Antibody side chains at a loop and helix of FAD-binding protein C1783.01

A surface that mixes exposed backbone, hydrophobic side chains and charges of both signs makes competing demands on a binder. Covering nonpolar groups is favorable, but polar groups that lose their water need new partners. The site considered here, on the uncharacterized FAD-binding protein C1783.01 of Schizosaccharomyces pombe, poses this problem across a loop, a helix and neighboring strands.

Target sequence: YGIFAAPILDVRVLTNPGAVKRTYNLCLDISKYPLLEGKDWKIGGSFGIMPPNSDAEVLHLAHLLKIPQHELYVTKVLRTNGGRWPTIWGEDKPRCLYTSLYHIFKWCSDFISKPPTKSLIRLLAEHTLNPVEKSVLLALSDFRQDESYCRICTQSCVTLPDILEAFPSCHPPVDHLISALPQLMPRWYSISNDPSLANKRLEMAFTVQEYHSPNGQSRTGICTGFLEDLALAFLKARHDGSLANKKFTVPMFRGVQQNPFAK

Starting antibody Fv: VH: EVQLVQSGAEVKKPGESLRISCKGSGYTFTEYSMHWVRQAPGQGLEWMGGISPNSGGTGYNYKFKGRVTISADKSISTAYLQWSSLKASDTAMYYCARAHDLGHEMNWFDPWGQGTLVTVSS VL: AIQLTQSPSSLSASVGDRVTITCSATRSLSYMHWYLQKPGQSPQLLIYLGSDRASGVPDRFSGSGSGTDFTLKISRVEAEDVGVYYCMQSYQWPWTFGQGTKVEIK

Predicted structure:
Amino acid sequence: YGIFAAPILDVRVLTNPGAVKRTYNLCLDISKYPLLEGKDWKIGGSFGIMPPNSDAEVLHLAHLLKIPQHELYVTKVLRTNGGRWPTIWGEDKPRCLYTSLYHIFKWCSDFISKPPTKSLIRLLAEHTLNPVEKSVLLALSDFRQDESYCRICTQSCVTLPDILEAFPSCHPPVDHLISALPQLMPRWYSISNDPSLANKRLEMAFTVQEYHSPNGQSRTGICTGFLEDLALAFLKARHDGSLANKKFTVPMFRGVQQNPFAK
Amino acid sequence: EVQLVQSGAEVKKPGESLRISCKGSGYTFTEYSMHWVRQAPGQGLEWMGGISPNSGGTGYNYKFKGRVTISADKSISTAYLQWSSLKASDTAMYYCARAHDLGHEMNWFDPWGQGTLVTVSS
Amino acid sequence: AIQLTQSPSSLSASVGDRVTITCSATRSLSYMHWYLQKPGQSPQLLIYLGSDRASGVPDRFSGSGSGTDFTLKISRVEAEDVGVYYCMQSYQWPWTFGQGTKVEIK
């Protein structure tokens, strides 16, 4: 079974205003979650959340890749070889998928949470016209030494968009890039209540993960940033009296759910 | 009607201690944080810090940390701002304000107290 | 700390004029809050969460903006609108106000 869009029933802010850490409690409606008979939720169990990339990050990446806005949303036919694409839906058989570059970057490709792999950097170097830029990328991708890669890419929290900005002559083919990018992976959370005793309501707490980019800009973790954005929008809608007119959902699945592609 | 009523004006000398108060009425005191805002003569507004009366948790503007203490007594719905040793530069109008809190970036003051004028001169 | 810079610092308007006050922040914000301090009075809330009017605030007052630039507008100023207008951010401690915009009615 797939990802369930769990409605948010309540949000509580657990930390004081202006606190260094921001922590929230979410209450999710799992009454319609499709469970097999005899299986149920347990307190202290886990569940996965499938966070999308933000629209701002997707549009920024598309700009850096020179993708015209109209092409970003065009439905394309992708042929899968089974099991790899789409990554989290457990697809075992080859089939045609009807999707867009926007959907792939929004829900499927991880270009933010981890630095680019050395093999991805090698792909970028192969499509870089400026010889100085190319030589730097080749050095970062060199499998014989890790010092430059670790210092620049991993320790400095560098992302694919950061590299594309720093190397403006780099123009990788989009279909090669998509094949080389890691898949977005779920984030795992503990269940803080017993949903079987609480009318199929799941409670969880999360703390916003913050870090800074190499140029000092504040960034949040993909999942906790996504959850905070939903939490704040829910709270504003409740304050405005518009909550009944809006739906706030968390894409989630029970802890035994496995993504075959992640194996 | 939600009201914040502050203690009366004070005239003090440098080095003296002082505690001013802000009493809230017409609402559940423990559901909102209480904050202190300073306005020096002829100047703008400056946030000093605040307290959550339910938990007792406090936050301070670093300019005032160590110089003032913010506290509350929830049994009488009252918040306090206290100096152990006043300076002439502490001469200002001091407002309390009730903060609404919907989350990150979503905090604002409504209502404000009438203000307490503190004059510190030798 | 996040600095808020208001423009103009002061202005003089006739009854019925349109008034525009801007507030620029040293970092991107989602929301700005606005207060009016009438002569001899405490500040009072006008606009919160960027564009929401406080109870009892006439609809001639409006707020807008995002990113680093926020605007308060008075569509037709009235004599009672005199005072000092302040913007405020609550993104991070210390919470800060703009330096104020004094509005006078001639």

All structures and binding outcomes here are computed predictions, not measurements. Binder residues carry the label VH or VL, and numbering runs sequentially along each chain rather than following an antibody scheme. Each variant is made from, and compared with, the best design so far, called the template. The starting template has no reliably predicted position on the target.

1. VH Met106Asn ranks lower than the template. In CDR-H3, a flexible, largely nonpolar thioether gives way to a short polar amide. Neither design docks convincingly, so there are no trustworthy contacts to explain the difference. Methionine stays.

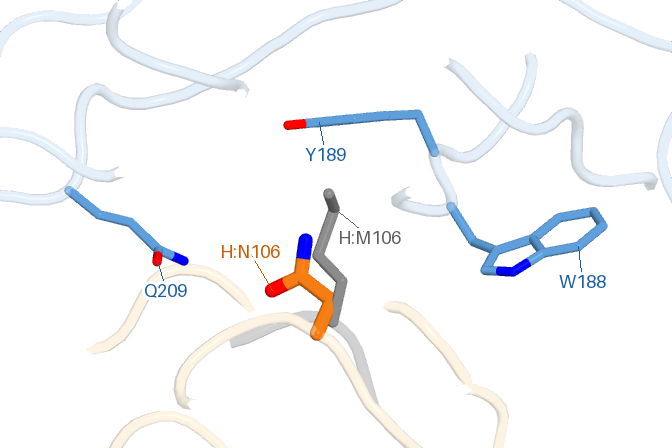
VH Met106Asn, with the old binder laid onto the new pose, shows the old side chain in gray, the new one in orange and target Trp188, Tyr189 and Gln209 in blue. Here and below, any dashes link polar atoms that lie close in one sampled model; the text follows the consensus of the predictions, so the two can differ.

2. VH Met106Val is predicted to impair binding. Valine keeps the position nonpolar, but it is shorter and branches next to the backbone. The placement of the antibody remains uncertain, and hydrophobic character alone appears insufficient here.

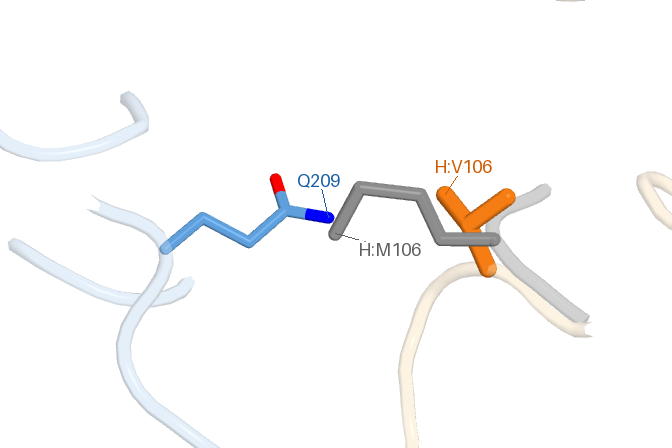
VH Met106Val is shown with target Gln209, the old binder superposed on the new pose.

3. VH Met106Gln is predicted to improve binding greatly. The complex now has a well-defined arrangement, in which the glutamine rests against Leu232 of the target helix and hydrogen-bonds to its backbone. Glutamine combines roughly the reach of methionine with an amide tip. Both probably matter, since asparagine offers the same amide on a shorter stem, while methionine and valine lack a side-chain donor. This variant becomes the template.

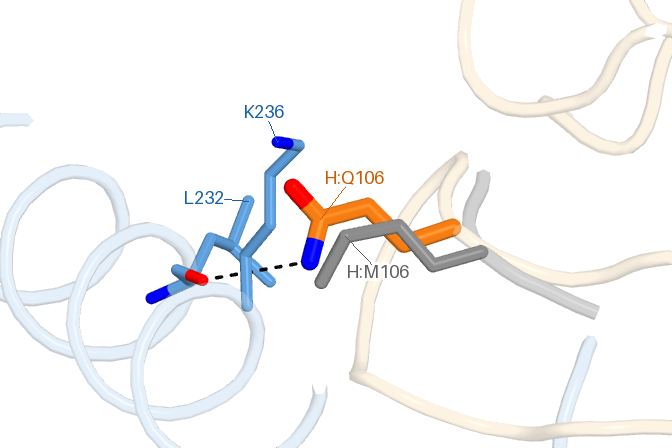
VH Met106Gln is shown with target Leu232 and Lys236.

4. VH Ser33Tyr/His104Ser ranks far worse. In the template, VH Ser33 of CDR-H1 only grazes target Pro17. VH His104 of CDR-H3 lies against target Arg22 and Leu232, and its backbone hydrogen-bonds to target Tyr24. The variant cannot be placed reliably. Serine may be too small to replace the histidine ring, but the two mutations cannot be judged separately.

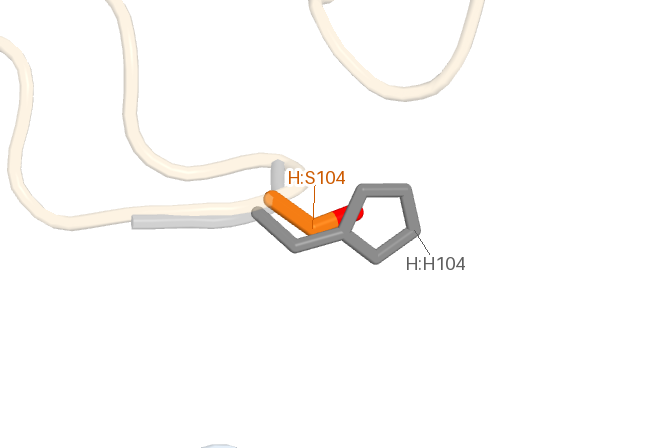
VH His104Ser is shown with the old binder overlaid on the new pose and no target residue near enough to draw.

5. VH Gly103Val is expected to reduce affinity sharply. This CDR-H3 glycine makes glancing contact with target Val13, Tyr24, Leu232 and Leu235, where strands and helix meet. With valine, the defined binding mode disappears. There may be no room for a branched side chain, or the loop may need backbone angles that only glycine adopts easily.

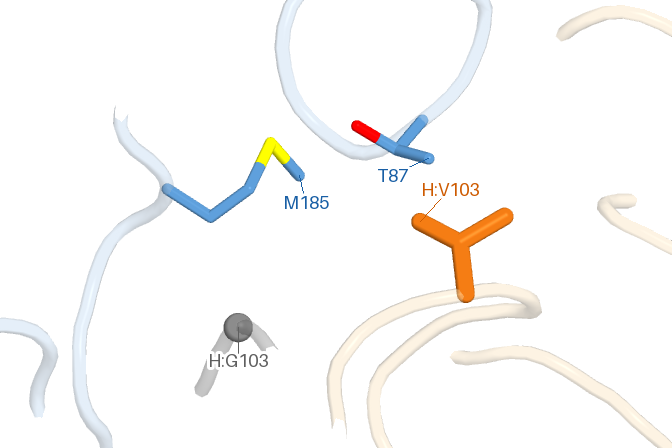
VH Gly103Val appears with target Thr87 and Met185, the old binder overlaid on the new pose.

6. VH Ser55Tyr/His104Lys is predicted to bind much worse. VH Ser55 of CDR-H2 brushes target Asn16 in the template, while VH His104 covers target Arg22 and Leu232. No dependable complex emerges after the change. Tyrosine could crowd the target loop, or lysine could be a poor substitute for a flat ring beside arginine, and the result fits either reading.

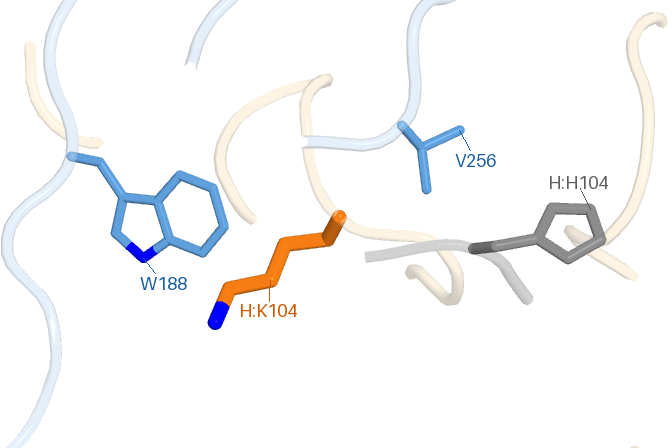
VH His104Lys appears with target Trp188 and Val256, the old binder superposed on the new pose.

7. VH Leu102Arg/Trp108Gln ranks far lower. Both original CDR-H3 residues lean on the target helix, the leucine against Leu235 and His239 and the tryptophan against His239. The variant trades these hydrophobic surfaces for a charge and a smaller amide, and its docking becomes uncertain. Loss of nonpolar packing is a likely cause, although each mutation's share is unknown.

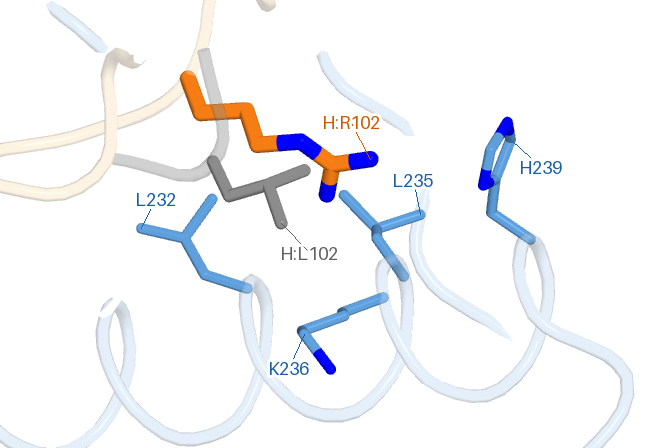
VH Leu102Arg is shown with target Leu232, Leu235, Lys236 and His239, the old binder laid onto the new pose.

8. VH Gly103Asn is predicted to impair binding severely. The glycine's light contacts between the target strands and helix give way to an unresolved interface. Because polar asparagine and nonpolar valine both fare badly, the limitation is probably space or backbone conformation rather than polarity.

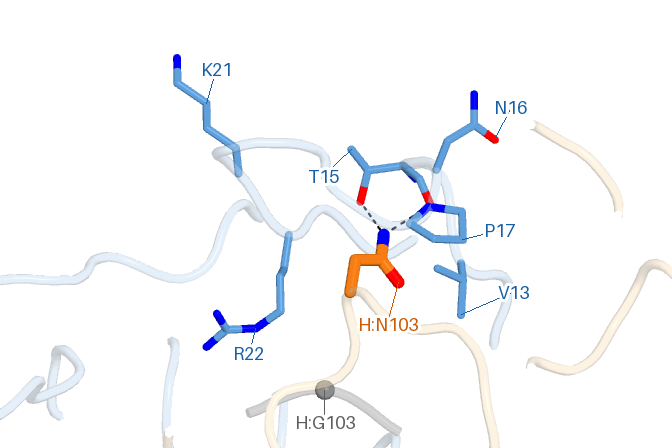
VH Gly103Asn appears with target residues including Val13, Pro17 and Arg22, the old binder overlaid on the new pose.

9. VH Asp101Asn/His104Arg ranks higher. In CDR-H3, VH Asn101 keeps the aspartate's contact with target Pro17, adds packing against Val13 and hydrogen-bonds to the backbone of Thr15. Unlike a carboxylate, its amide can donate a hydrogen bond. VH Arg104 preserves the histidine's contacts and reaches target Glu228 to form a salt bridge, which may offset the like charge of nearby target Arg22. Elsewhere, VH His100 now meets target His239. Either mutation could supply the gain, and both enter the template.

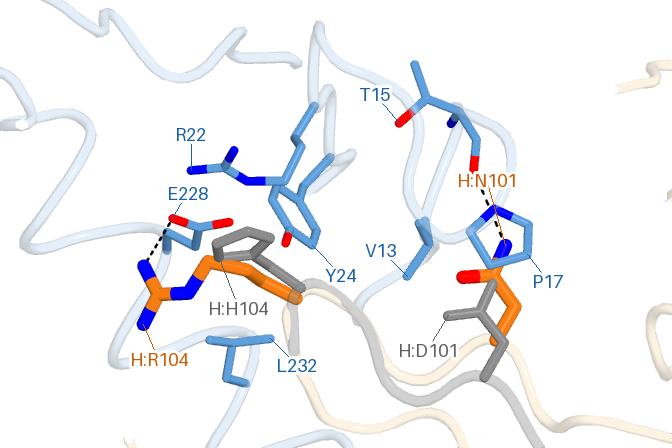
VH Asp101Asn/His104Arg is shown with target Val13, Thr15, Pro17, Arg22, Tyr24, Glu228 and Leu232.

10. VH Leu102Tyr/VL Trp93His is predicted to bind far worse. VL Trp93 of CDR-L3 spans the target loop from Asn16 to Ala19, with a hydrogen bond to the Pro17 backbone and a backbone-to-backbone bond with Gly18. VH Leu102 sits against target Leu235 and His239. The variant has no well-supported placement. Histidine may cover too little of the loop, tyrosine may be too bulky beside the helix, or both.

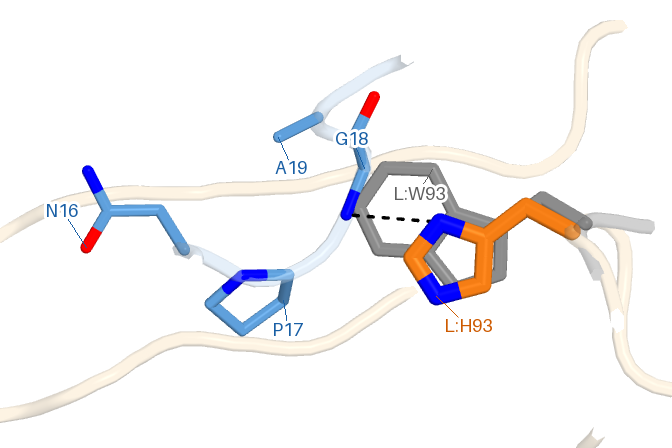
VL Trp93His is shown with target Asn16, Pro17, Gly18 and Ala19.

11. VH Gly59Lys/Asn101Asp ranks much worse. VH Gly59 of CDR-H2 has no consistent target contact, whereas VH Asn101 engages target Val13, Thr15 and Pro17. The new interface is too uncertain to read. Restoring aspartate removes a hydrogen-bond donor, but the earlier template docks with aspartate here, so the lysine or the changed surroundings may also contribute.

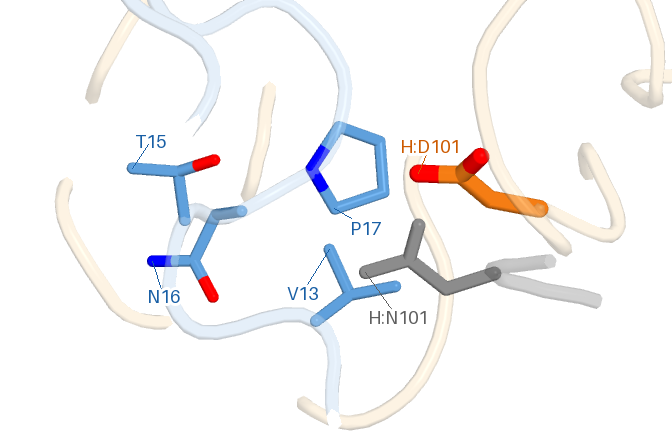
VH Asn101Asp is shown with target Val13, Thr15, Asn16 and Pro17.

12. VL Asp52Tyr/Trp93His is expected to reduce affinity greatly. The first mutation removes a CDR-L2 carboxylate lying near target Asp240, and the second shrinks the ring covering target Asn16 to Ala19. The antibody no longer docks with confidence. Histidine at VL 93 now appears in two poorly ranked variants, which casts suspicion on it, but each also carries another mutation.

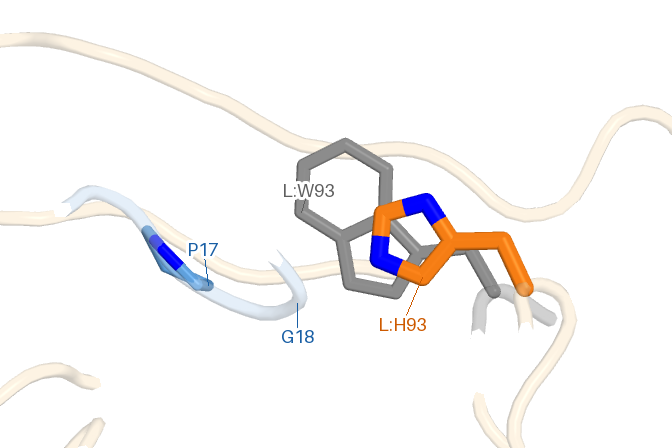
VL Trp93His appears with target Pro17 and Gly18, the old binder superposed on the new pose.

13. VH Ser33Tyr/VL Trp93Tyr is expected to enhance affinity greatly. Where serine hardly reaches target Pro17, VH Tyr33 presses against both Pro17 and Thr15 and hydrogen-bonds to the Thr15 backbone. VL Tyr93 still covers target Pro17 and Gly18, though it gives up the tryptophan's hydrogen bonds and wider reach. VH His35 also gains contact with that proline. Meanwhile, VH Ser52 and VH Asn101 lose their hydrogen bonds to target Asn16 and Thr15, respectively, and VH His100 leaves target His239. Aromatic faces pair well with proline rings, so enclosing Pro17 plausibly outweighs these losses. Neither mutation is tested alone, but the result suggests that the tyrosine in variant 4 suffers from its partner mutation or its different template. Both mutations are carried forward.

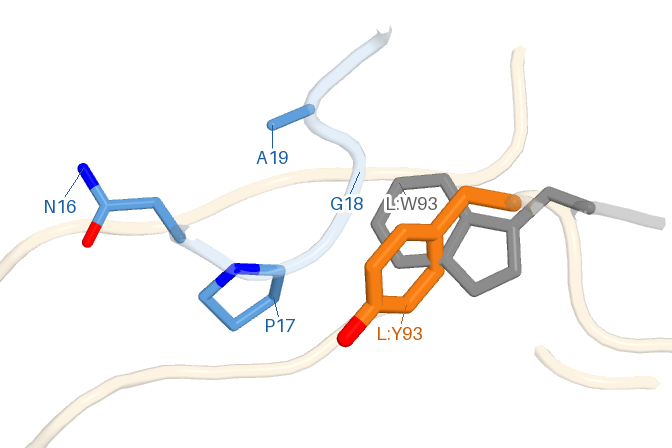
VL Trp93Tyr is shown with target Asn16, Pro17, Gly18 and Ala19.

14. VL Asp52Asn ranks far lower. The aspartate lies near target Asp240, so a neutral amide of similar shape might be expected to relieve repulsion. Instead, the predicted complex loses its definition. The template's contacts do not explain this result.

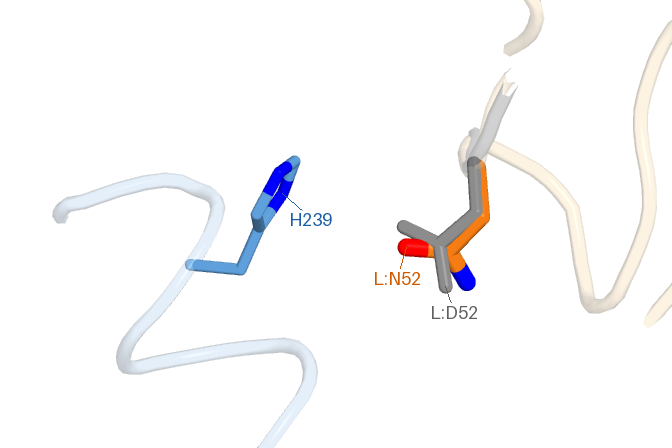
VL Asp52Asn appears with target His239, the old binder overlaid on the new pose.

15. VH Tyr33Ser/Gln106Ile is predicted to bind much worse. The complex stays well defined, but VH Ser33 loses the hydrogen bond and packing with target Thr15 and only skims Pro17. VH Ile106 contacts target Leu232 and Leu235 without glutamine's bond to the backbone, and VH Arg104 slips off Leu232. New salt bridges join VH Arg104 to target Asp229 and VL Asp52 to target Lys236, and VH Ser55 hydrogen-bonds to target Asn16. These gains apparently cannot replace what is lost, though the cost cannot be divided between the mutations. The template is retained.

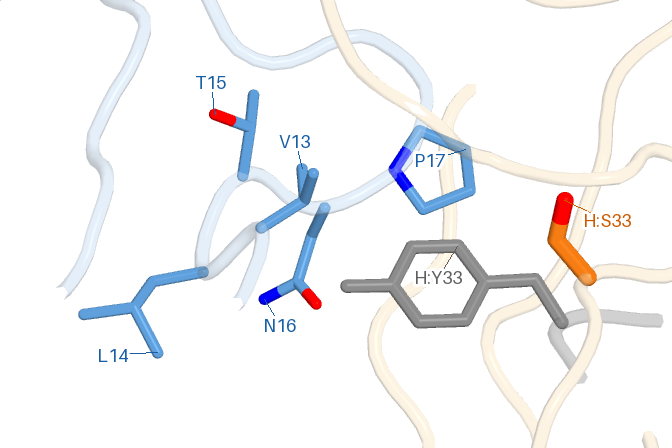
VH Tyr33Ser is shown with target Val13, Leu14, Thr15, Asn16 and Pro17.

The best design overall is variant 13, which ranks far above the start and carries VH Ser33Tyr/Asp101Asn/His104Arg/Met106Gln with VL Trp93Tyr.

Final sequence: VH: EVQLVQSGAEVKKPGESLRISCKGSGYTFTEYYMHWVRQAPGQGLEWMGGISPNSGGTGYNYKFKGRVTISADKSISTAYLQWSSLKASDTAMYYCARAHNLGREQNWFDPWGQGTLVTVSS VL: AIQLTQSPSSLSASVGDRVTITCSATRSLSYMHWYLQKPGQSPQLLIYLGSDRASGVPDRFSGSGSGTDFTLKISRVEAEDVGVYYCMQSYQYPWTFGQGTKVEIK

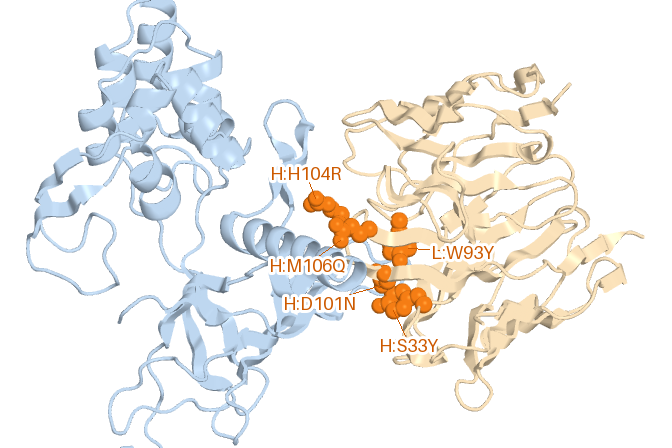
The whole final complex shows the target in pale blue and the binder in pale orange, with side chains that differ from the start as orange spheres.

At the target loop, the predictions favor aromatic rings around Pro17, supplied by VH Tyr33, VH His35 and VL Tyr93, with VH Tyr33 also bonding to the Thr15 backbone. Nearby, neutral VH Asn101 lies against target Val13.

Along the target helix, they favor an amide long enough to reach the Leu232 backbone, and VH Gln106 is the one gain traced to a single mutation. The preferred design also has a long cationic side chain, VH Arg104, paired with target Glu228, and hydrophobic cover from VH Leu102 and VH Trp108 around target Leu235 and His239. Framework VL Tyr48 adds contact with His239, and VL Leu49 rests against target Lys236.

The predictions argue against adding a side chain at VH Gly103, placing asparagine or valine at VH 106, or neutralizing VL Asp52 merely because a like charge is close. With less certainty, because the evidence comes from paired mutations, they also disfavor disturbing VH Leu102 and VH Trp108, serine or lysine at VH 104, and histidine at VL 93.